# Redesigning a nanobody against a flagellar FlbD family protein

The target is a flagellar FlbD family protein from Enterobacteriaceae.

Target sequence: MLIKITALITTRGATNTFTRQGNPVYINSEHIIMFQTENKDSVVYLVDGTRIIVQENPMDIAATIGFQVV

Starting nanobody, numbered sequentially along the chain: QVQLQESGGGLVQAGGSLRLSCAASGTISSNYAAGWYRQAPGKERELVASITSNGNTYYADSVKGRFTISRDNAKNTVYLQMNSLKPEDTAVYYCAVRIILESGAFFLLRYWGQGTQVTVSS

Modelled complex:
């Protein structure tokens, strides 16, 4: 399922893609393996090793991928 | 630990219907996402349909209008109603469930069923 997130920084392996403007990015939610807060940033990890710093907080991410937020 | 049991597969003529069931057992709340995947010989496993914990659905373009995913939270069971079946739908169908485990981070865990064969003859 494609979901919309607001990406600030995308990292794949040792390569960073800097998108400081908070551009919308569509990713396949099936590829998400975990997400967390790291320092002040929310970070999403994908199965292919892609790491995305996002504006949405972890609870917003959970809701966006279709889980109930309590 | 979650265990998944698929049922309802089999052999059917083109144009026919089947209903697949996926019963989840073990320690599971209703806060899970579920999906049906299929894999034909020599092909990659593909998502066919999914349903969120609050009931929102997704369908692959190849099955839209023919397949319907649903869930019964009281039974922790997910269904795939397959209508107007085509030979191209022949595959092993897998149920999968995703949960969030919170342990310092939010981990998305996925559990797979054993698969059920669906064969559509012309």
């Amino acid at each position: 399922m494609l979901i919309k997130i607001t990406a600030l920084i995308t990292t794949r392996g040792a390569t960073n893609t800097f998108t400081r403007q908070g551009n919308p990015v569509y990713i396949n939610s099936e590829h998400i393996i975990m997400f967390q807060t790291e320092n002040k940033d929310s970070v999403v990890y994908l199965v292919d090793g892609t790491r995305i710093i996002v504006q949405e907080n972890p609870m917003d991410i959970a809701a966006t991928i279709g889980f109930q937020v309590v | 630990q979650v265990q998944l049991q698929e049922s309802g597969g089999g052999l059917v003529q083109a144009g026919g219907s089947l209903r697949l069931s996926c019963a989840a057992s073990g320690t599971i709340s209703s806060n899970y996402a579920a999906g049906w995947y299929r894999q034909a010989p020599g092909k990659e496993r593909e998502l066919v349909a999914s349903i969120t914990s609050n009931g929102n659905t997704y369908y692959a373009d190849s099955v839209k209008g023919r397949f319907t995913i649903s869930r019964d939270n009281a039974k922790n069971t997910v269904y795939l109603q397959m209508n107007s079946l085509k030979p191209e739908d022949t595959a092993v169908y897998y149920c999968a469930v995703r949960i969030i485990l919170e342990s310092g981070a939010f981990f998305l865990l996925r559990y797979w069923g054993q698969g059920t064969q669906v064969t559509v003859s012309s």

The structures and binding effects here are model predictions, and experiments might show something different.

## The binder's loops and the target's C-terminal end

The first design puts alanine in place of the binder's Ser53, in CDR2, and tyrosine in place of Phe106, in CDR3. Together they are predicted to help binding relative to the starting nanobody. Ala53 gives up serine's side-chain hydrogen bonds to the backbone of target Gly66 and Gln68, but keeps the backbone-to-backbone bond with Gly66. Tyr106 retains its backbone bond with target Phe35 and its packing against Phe35 and Pro58, while losing Met59. Binder Leu108 also slips off Phe35. These losses do not explain the gain, and neither swap can be credited alone. Both carry forward, making this design the current lead.

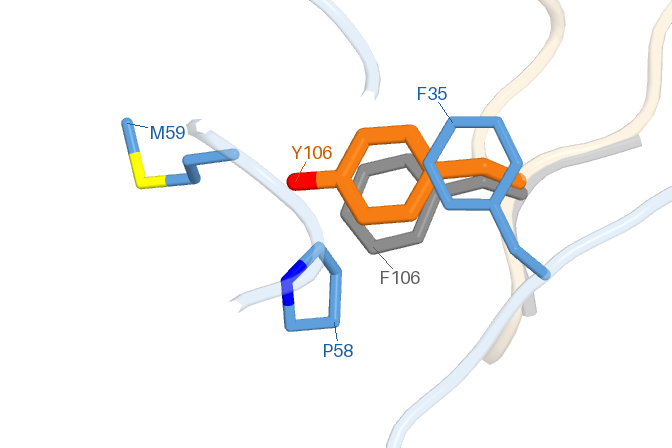
Tyrosine in place of Phe106 near target Phe35, Pro58 and Met59, with the old side chain gray, the new one orange and target residues blue. Only one of the repeated predictions is pictured each time, with dashes for its possible hydrogen bonds; the text counts only contacts that most of the models share.

Next come lysine in place of Thr52 and glutamine in place of Asn54, both in CDR2. The modelled interface is likely far worse than the current lead's. Thr52 rests against target Gly66 and Asn54 only grazes it, but the new design has no reliable placement on the target. Longer side chains may not fit so close to the target's backbone, though either swap could be responsible.

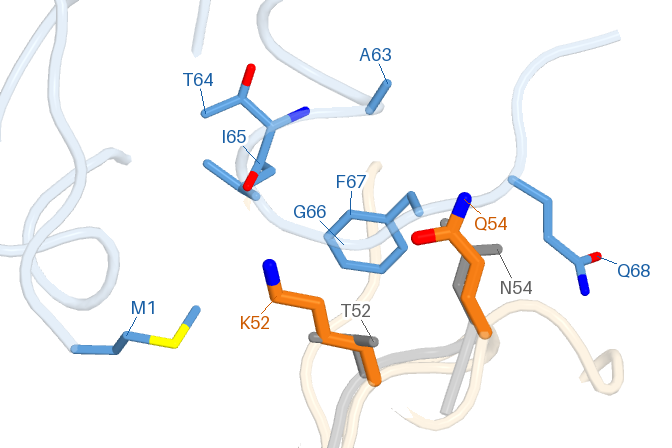
Lysine in place of Thr52 and glutamine in place of Asn54, overlaid on the earlier pose near target Ile65, Gly66, Phe67 and Gln68.

With histidine in place of Ala53, predicted affinity is much lower than the current lead's. Ala53 hydrogen-bonds to target Gly66 through its backbone, and with histidine the model cannot settle on a binding mode. A backbone bond requires the chains to approach closely, which probably leaves too little room for a ring.

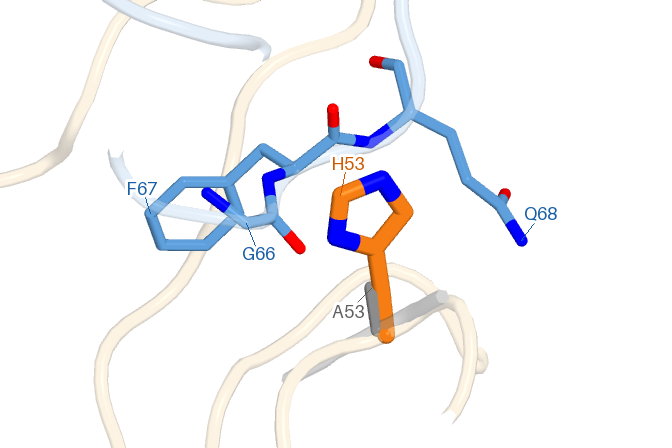
Histidine in place of Ala53, overlaid on the earlier pose beside target Gly66, Phe67 and Gln68.

Under aspartate in place of Asn31, in CDR1, and valine in place of Ala105, in CDR3, the interface is expected to become far weaker. In the current lead, Asn31 lies against target Phe67 and Gln68 and hydrogen-bonds to the Gln68 backbone, while Ala105 touches target Gln36. The new complex is too uncertain to interpret. Aspartate trades a hydrogen-bond donor for a negative charge and valine adds branched bulk, so both are plausible causes.

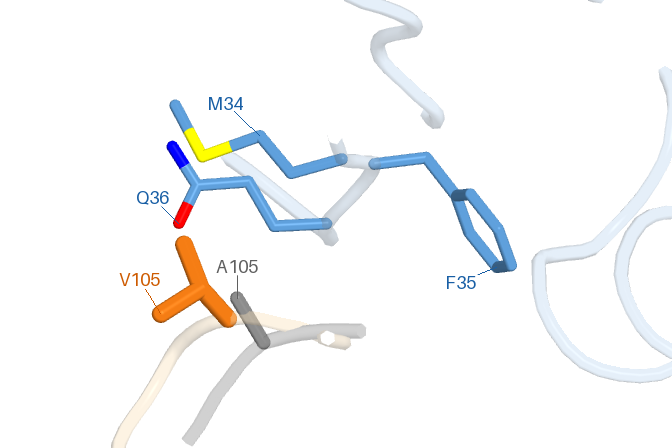
Valine in place of Ala105, with target Met34, Phe35 and Gln36.

## CDR3 and the strand around target Phe35

The model suggests that isoleucine in place of Arg98 and tryptophan in place of Leu108 greatly loosen binding. Arg98 hydrogen-bonds to the backbone of target Ser29 and Ile32. Leu108 nestles among target Ile32, Ile65 and Phe67, and its backbone pairs with target Ile33. No dependable pose emerges after the swaps. Isoleucine cannot make arginine's side-chain bonds, and tryptophan may overfill the leucine's niche, but their effects cannot be separated.

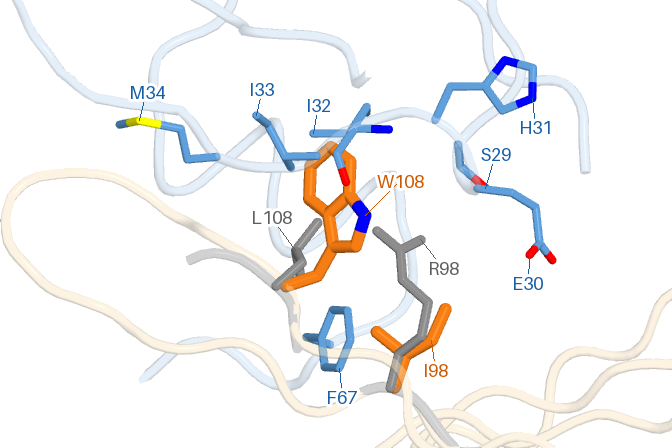
Tryptophan in place of Leu108 and isoleucine in place of Arg98, overlaid on the earlier pose near target Ser29 through Met34 and Phe67.

Glycine in place of Leu108, with no other swap, is predicted to hurt binding severely. The model no longer places the nanobody with any certainty. Glycine could still form the backbone bond to target Ile33, but it offers nothing to the hydrophobic cluster of Ile32, Ile65 and Phe67. Its flexibility may also make the backbone pairing harder to hold.

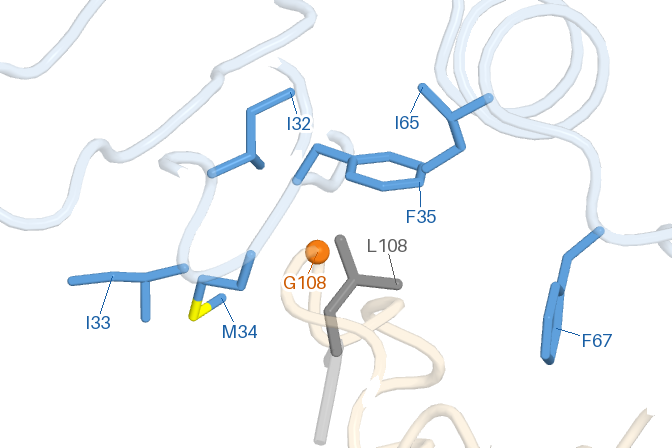
Glycine in place of Leu108, with target Ile32 through Phe35, Ile65 and Phe67.

With asparagine in place of Tyr106, the modelled interface is likely about as good as the current lead's. Asn106 keeps the backbone bond and packing with target Phe35. It loses Pro58 but adds a side-chain hydrogen bond to the Phe35 backbone, and binder Ala105 gains contact with target Met34. These changes seem to balance, suggesting that an aromatic ring is optional here. The current lead keeps tyrosine.

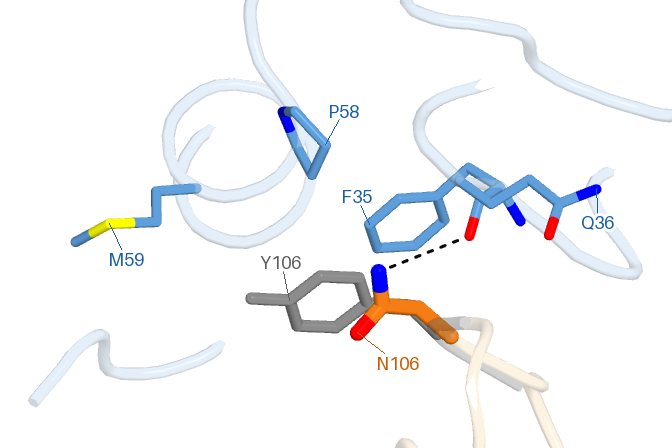
Asparagine in place of Tyr106, with target Phe35, Gln36, Pro58 and Met59.

Aspartate in place of Leu108 gives far lower predicted affinity. Leucine's fit against target Ile32, Ile65 and Phe67 gives way to an unresolved binding mode. Aspartate is branched like leucine, but burying its charge among nonpolar side chains is costly. Taken with glycine and tryptophan, this suggests that the site needs a hydrophobic side chain of moderate size.

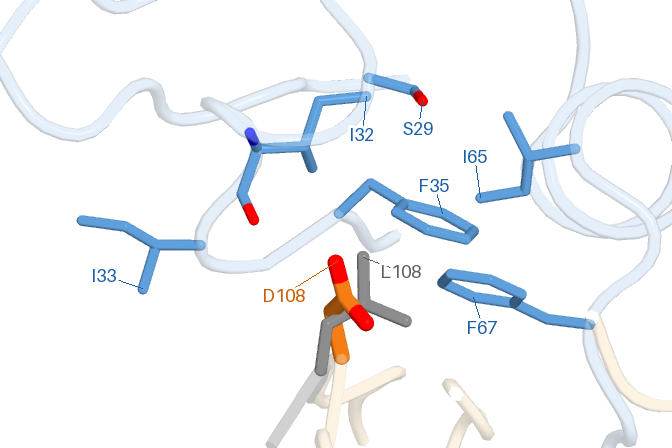
Aspartate in place of Leu108, with target Ser29, Ile32, Ile33, Phe35, Ile65 and Phe67.

Under tryptophan in place of Ser50, in CDR2, and serine in place of Arg98, the interface is expected to become neither stronger nor weaker. Ser50 has no steady contact, whereas Trp50 reaches target Met1. Ser98 loses arginine's bonds to target Ser29 and Ile32 and merely brushes Phe67. Elsewhere, binder Ala53 gains a backbone hydrogen bond to target Gln68, and Leu108 regains Phe35. The new contacts may offset the lost ones, so Arg98 appears replaceable in at least this combination. Neither swap is kept.

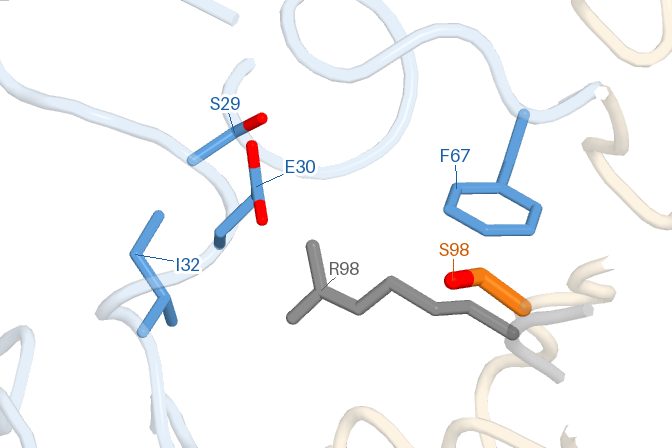
Serine in place of Arg98, with target Ser29, Glu30, Ile32 and Phe67.

## The edges near target Gln68 and Glu30

The model suggests that methionine in place of Asn31 and histidine in place of Arg98 loosen binding sharply. It finds no convincing arrangement of the two proteins. Methionine cannot reproduce the amide's hydrogen bond to target Gln68, and histidine may be too short to reach the backbone of target Ser29 and Ile32. The previous design manages without arginine, which casts some suspicion on position 31, but histidine could cause trouble of its own.

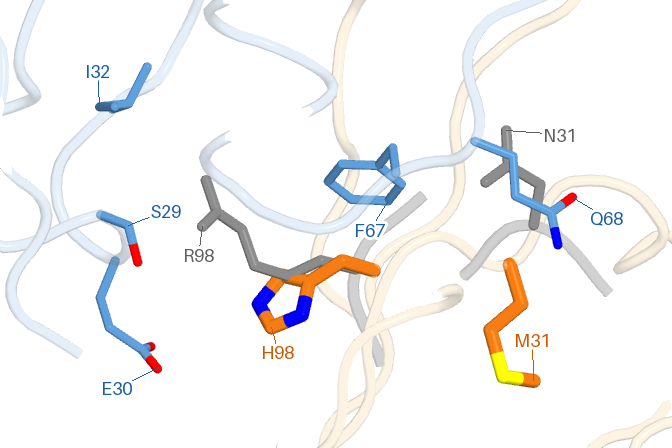
Histidine in place of Arg98 and methionine in place of Asn31, overlaid on the earlier pose near target Ser29, Glu30, Ile32, Phe67 and Gln68.

The next design has valine in place of Thr52 and leucine in place of Ile99, in CDR3, and is predicted to bind far more weakly. Thr52 sits against target Gly66 and Ile99 only skims Phe67, yet the pose becomes unreliable. Both swaps roughly preserve size, and the contacts do not explain so large an effect. Threonine's hydroxyl or isoleucine's branching might help shape the binder's loops.

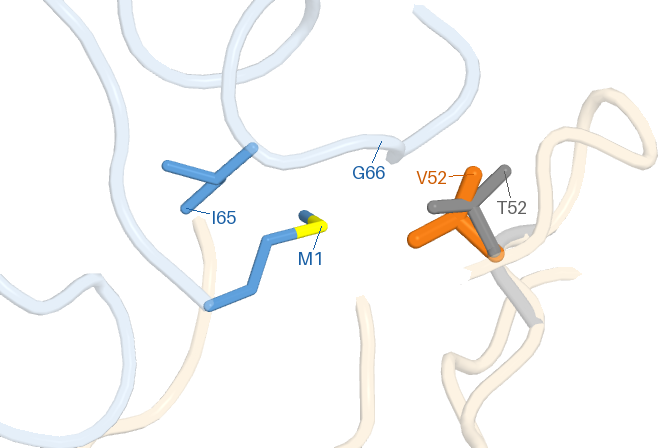
Valine in place of Thr52, overlaid on the earlier pose near target Met1, Ile65 and Gly66.

With lysine in place of Asn31 alone, the modelled interface is likely much worse than the current lead's. Asparagine's packing on target Phe67 and Gln68 and its bond to the Gln68 backbone give way to an uncertain complex. This design shows that a swap at position 31 can suffice for a large predicted loss. A compact, neutral amide probably fits this spot in a way that a long, charged side chain cannot.

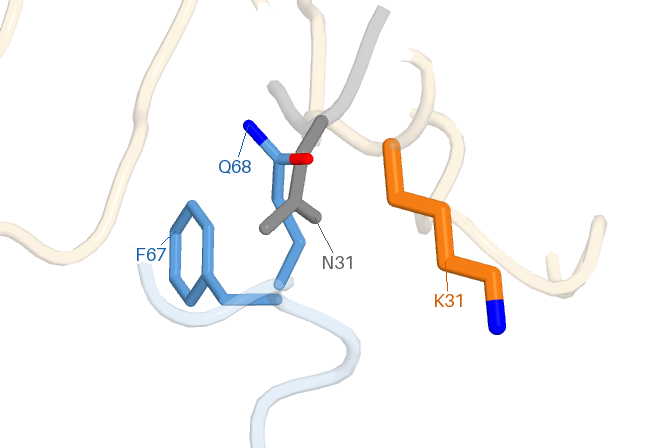
Lysine in place of Asn31, with target Phe67 and Gln68.

Glutamine in place of Ser30, in CDR1, and histidine in place of Arg110, in CDR3, give lower predicted affinity. Ser30 has only a glancing contact with target Gln68, and Gln30 has no steady one. Arg110 forms a salt bridge with target Glu30 and hydrogen-bonds to its backbone, whereas the shorter, mostly uncharged His110 just brushes Glu30 and Ile32. Binder Arg98 also loses its bond to Ile32. The lost polar network is the likelier cause, although the swaps are not tested apart.

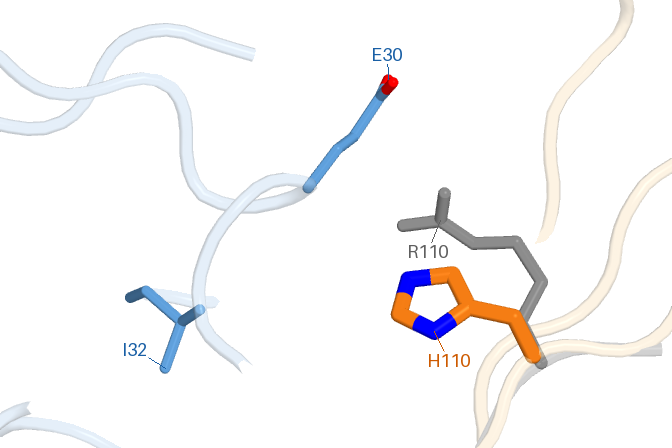
Histidine in place of Arg110, with target Glu30 and Ile32.

## The surface around target Phe67 and Met34

Under leucine in place of Ile100, in CDR3, the interface is expected to become stronger. Both residues pack against target Phe35 and Phe67, so the contacts alone do not explain the gain. Leucine branches one carbon farther from the backbone, which may let the same hydrophobic volume sit more comfortably against the two rings. This design becomes the current lead.

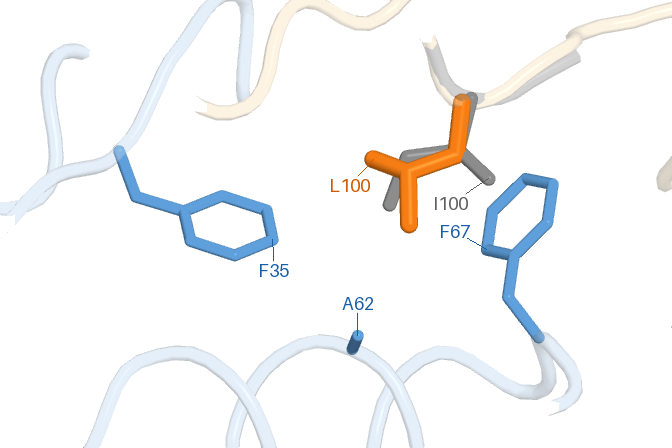
Leucine in place of Ile100, with target Phe35, Ala62 and Phe67.

The model suggests that leucine in place of Asn31 and phenylalanine in place of Ile99 loosen binding greatly. No trustworthy pose remains. Leucine resembles asparagine in shape but cannot make its side-chain bond to the backbone of target Gln68, consistent with a need for the amide. Phenylalanine adds bulk where Ile99 hardly meets target Phe67, and it could also contribute.

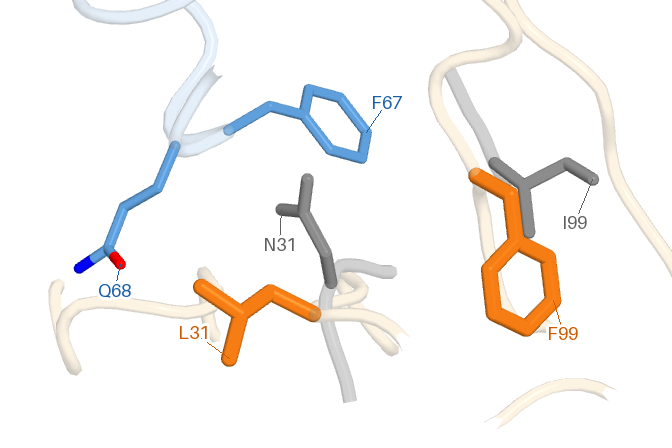
Leucine in place of Asn31 and phenylalanine in place of Ile99, with target Phe67 and Gln68.

Threonine in place of Ala53 is predicted to hurt binding. Thr53 keeps the backbone bond with target Gly66, adds a side-chain bond to the same residue and packs against Gln68. However, binder Asn31 loses its own packing on Gln68. The branched side chain may crowd this corner, in keeping with the larger loss for histidine. An extra hydrogen bond does not guarantee a better design.

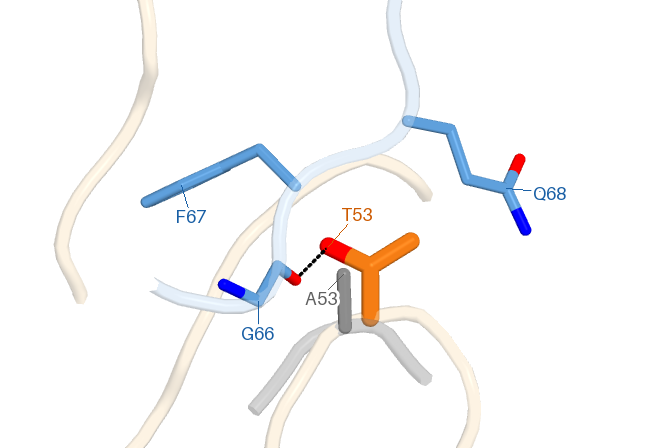
Threonine in place of Ala53, with target Gly66, Phe67 and Gln68.

With phenylalanine in place of Tyr32, in CDR1, the modelled interface is likely on a par with the current lead's. Either ring makes only marginal contact with target Phe67, so the hydroxyl seems to contribute little. Tyrosine stays.

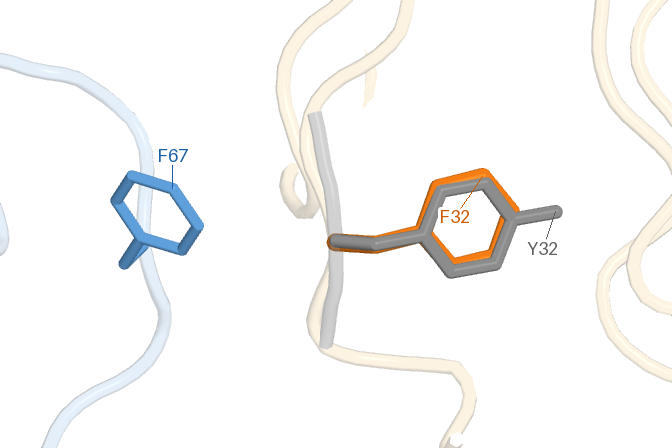
Phenylalanine in place of Tyr32, with target Phe67.

Leucine in place of Ala33, also in CDR1, gives higher predicted affinity. Alanine touches only target Phe67, while leucine reaches both Phe67 and Gly66. Binder Ala53 now packs against target Phe67 and Gln68, and the framework residue Tyr37 packs against target Glu30. The larger hydrophobic side chain probably fills spare room and helps the surfaces settle together. This design becomes the current lead.

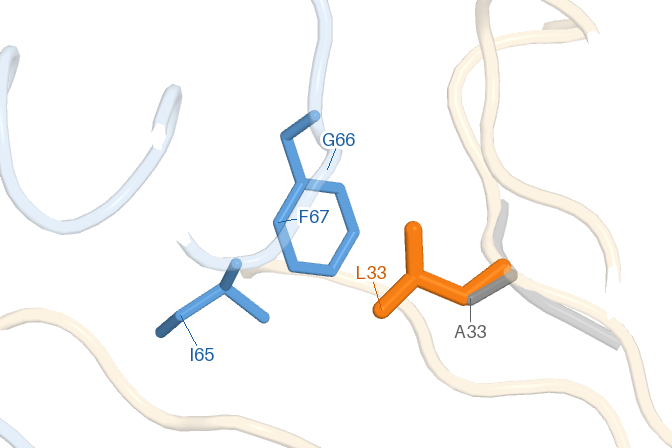
Leucine in place of Ala33, with target Ile65, Gly66 and Phe67.

Under serine in place of Phe107, in CDR3, the interface is expected to become far weaker. Phe107 lies against target Met34, and with serine the model loses a clear binding mode. A small polar group cannot cover methionine as an aromatic ring does. The ring may also steady its neighbors Tyr106 and Leu108, whose backbones pair with the target's strand.

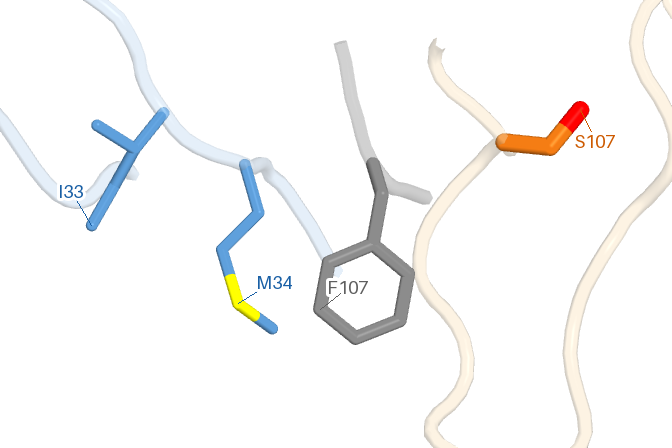
Serine in place of Phe107, with target Ile33 and Met34.

## What this target wants from a binder

The best design overall has leucine in place of Ala33, alanine in place of Ser53, leucine in place of Ile100 and tyrosine in place of Phe106. It is predicted to bind far better than the starting nanobody, and its interface is modelled with confidence.

Final sequence: QVQLQESGGGLVQAGGSLRLSCAASGTISSNYLAGWYRQAPGKERELVASITANGNTYYADSVKGRFTISRDNAKNTVYLQMNSLKPEDTAVYYCAVRILLESGAYFLLRYWGQGTQVTVSS

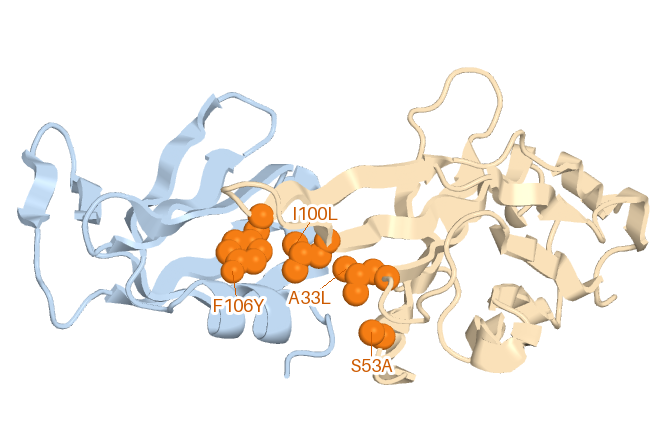
The final complex, with the target pale blue, the binder pale orange and the side chains that differ from the start as orange spheres.

The predictions favor a CDR3 that pairs with the target's strand, with backbone bonds from binder positions 106 and 108 to target Phe35 and Ile33. They also favor hydrophobic cover for target Phe35 and Phe67. Leucine suits binder positions 33, 100 and 108, and phenylalanine at 107 covers target Met34. Position 106 is more permissive, with tyrosine and asparagine faring about equally.

Around that core, the predictions favor asparagine at binder position 31 for the backbone of target Gln68, and a small residue such as alanine at 53 beside target Gly66. Arg110 appears worth keeping for its salt bridge with target Glu30. Arg98 makes backbone contacts nearby, though serine can replace it when paired with Trp50.

The clearest things to avoid are glycine or a negative charge at binder position 108, serine at 107, lysine at 31 and branched or bulky side chains at 53. Thr52 and Ile99 also deserve caution, since every design that alters them has far weaker predicted binding, although neither is ever swapped alone.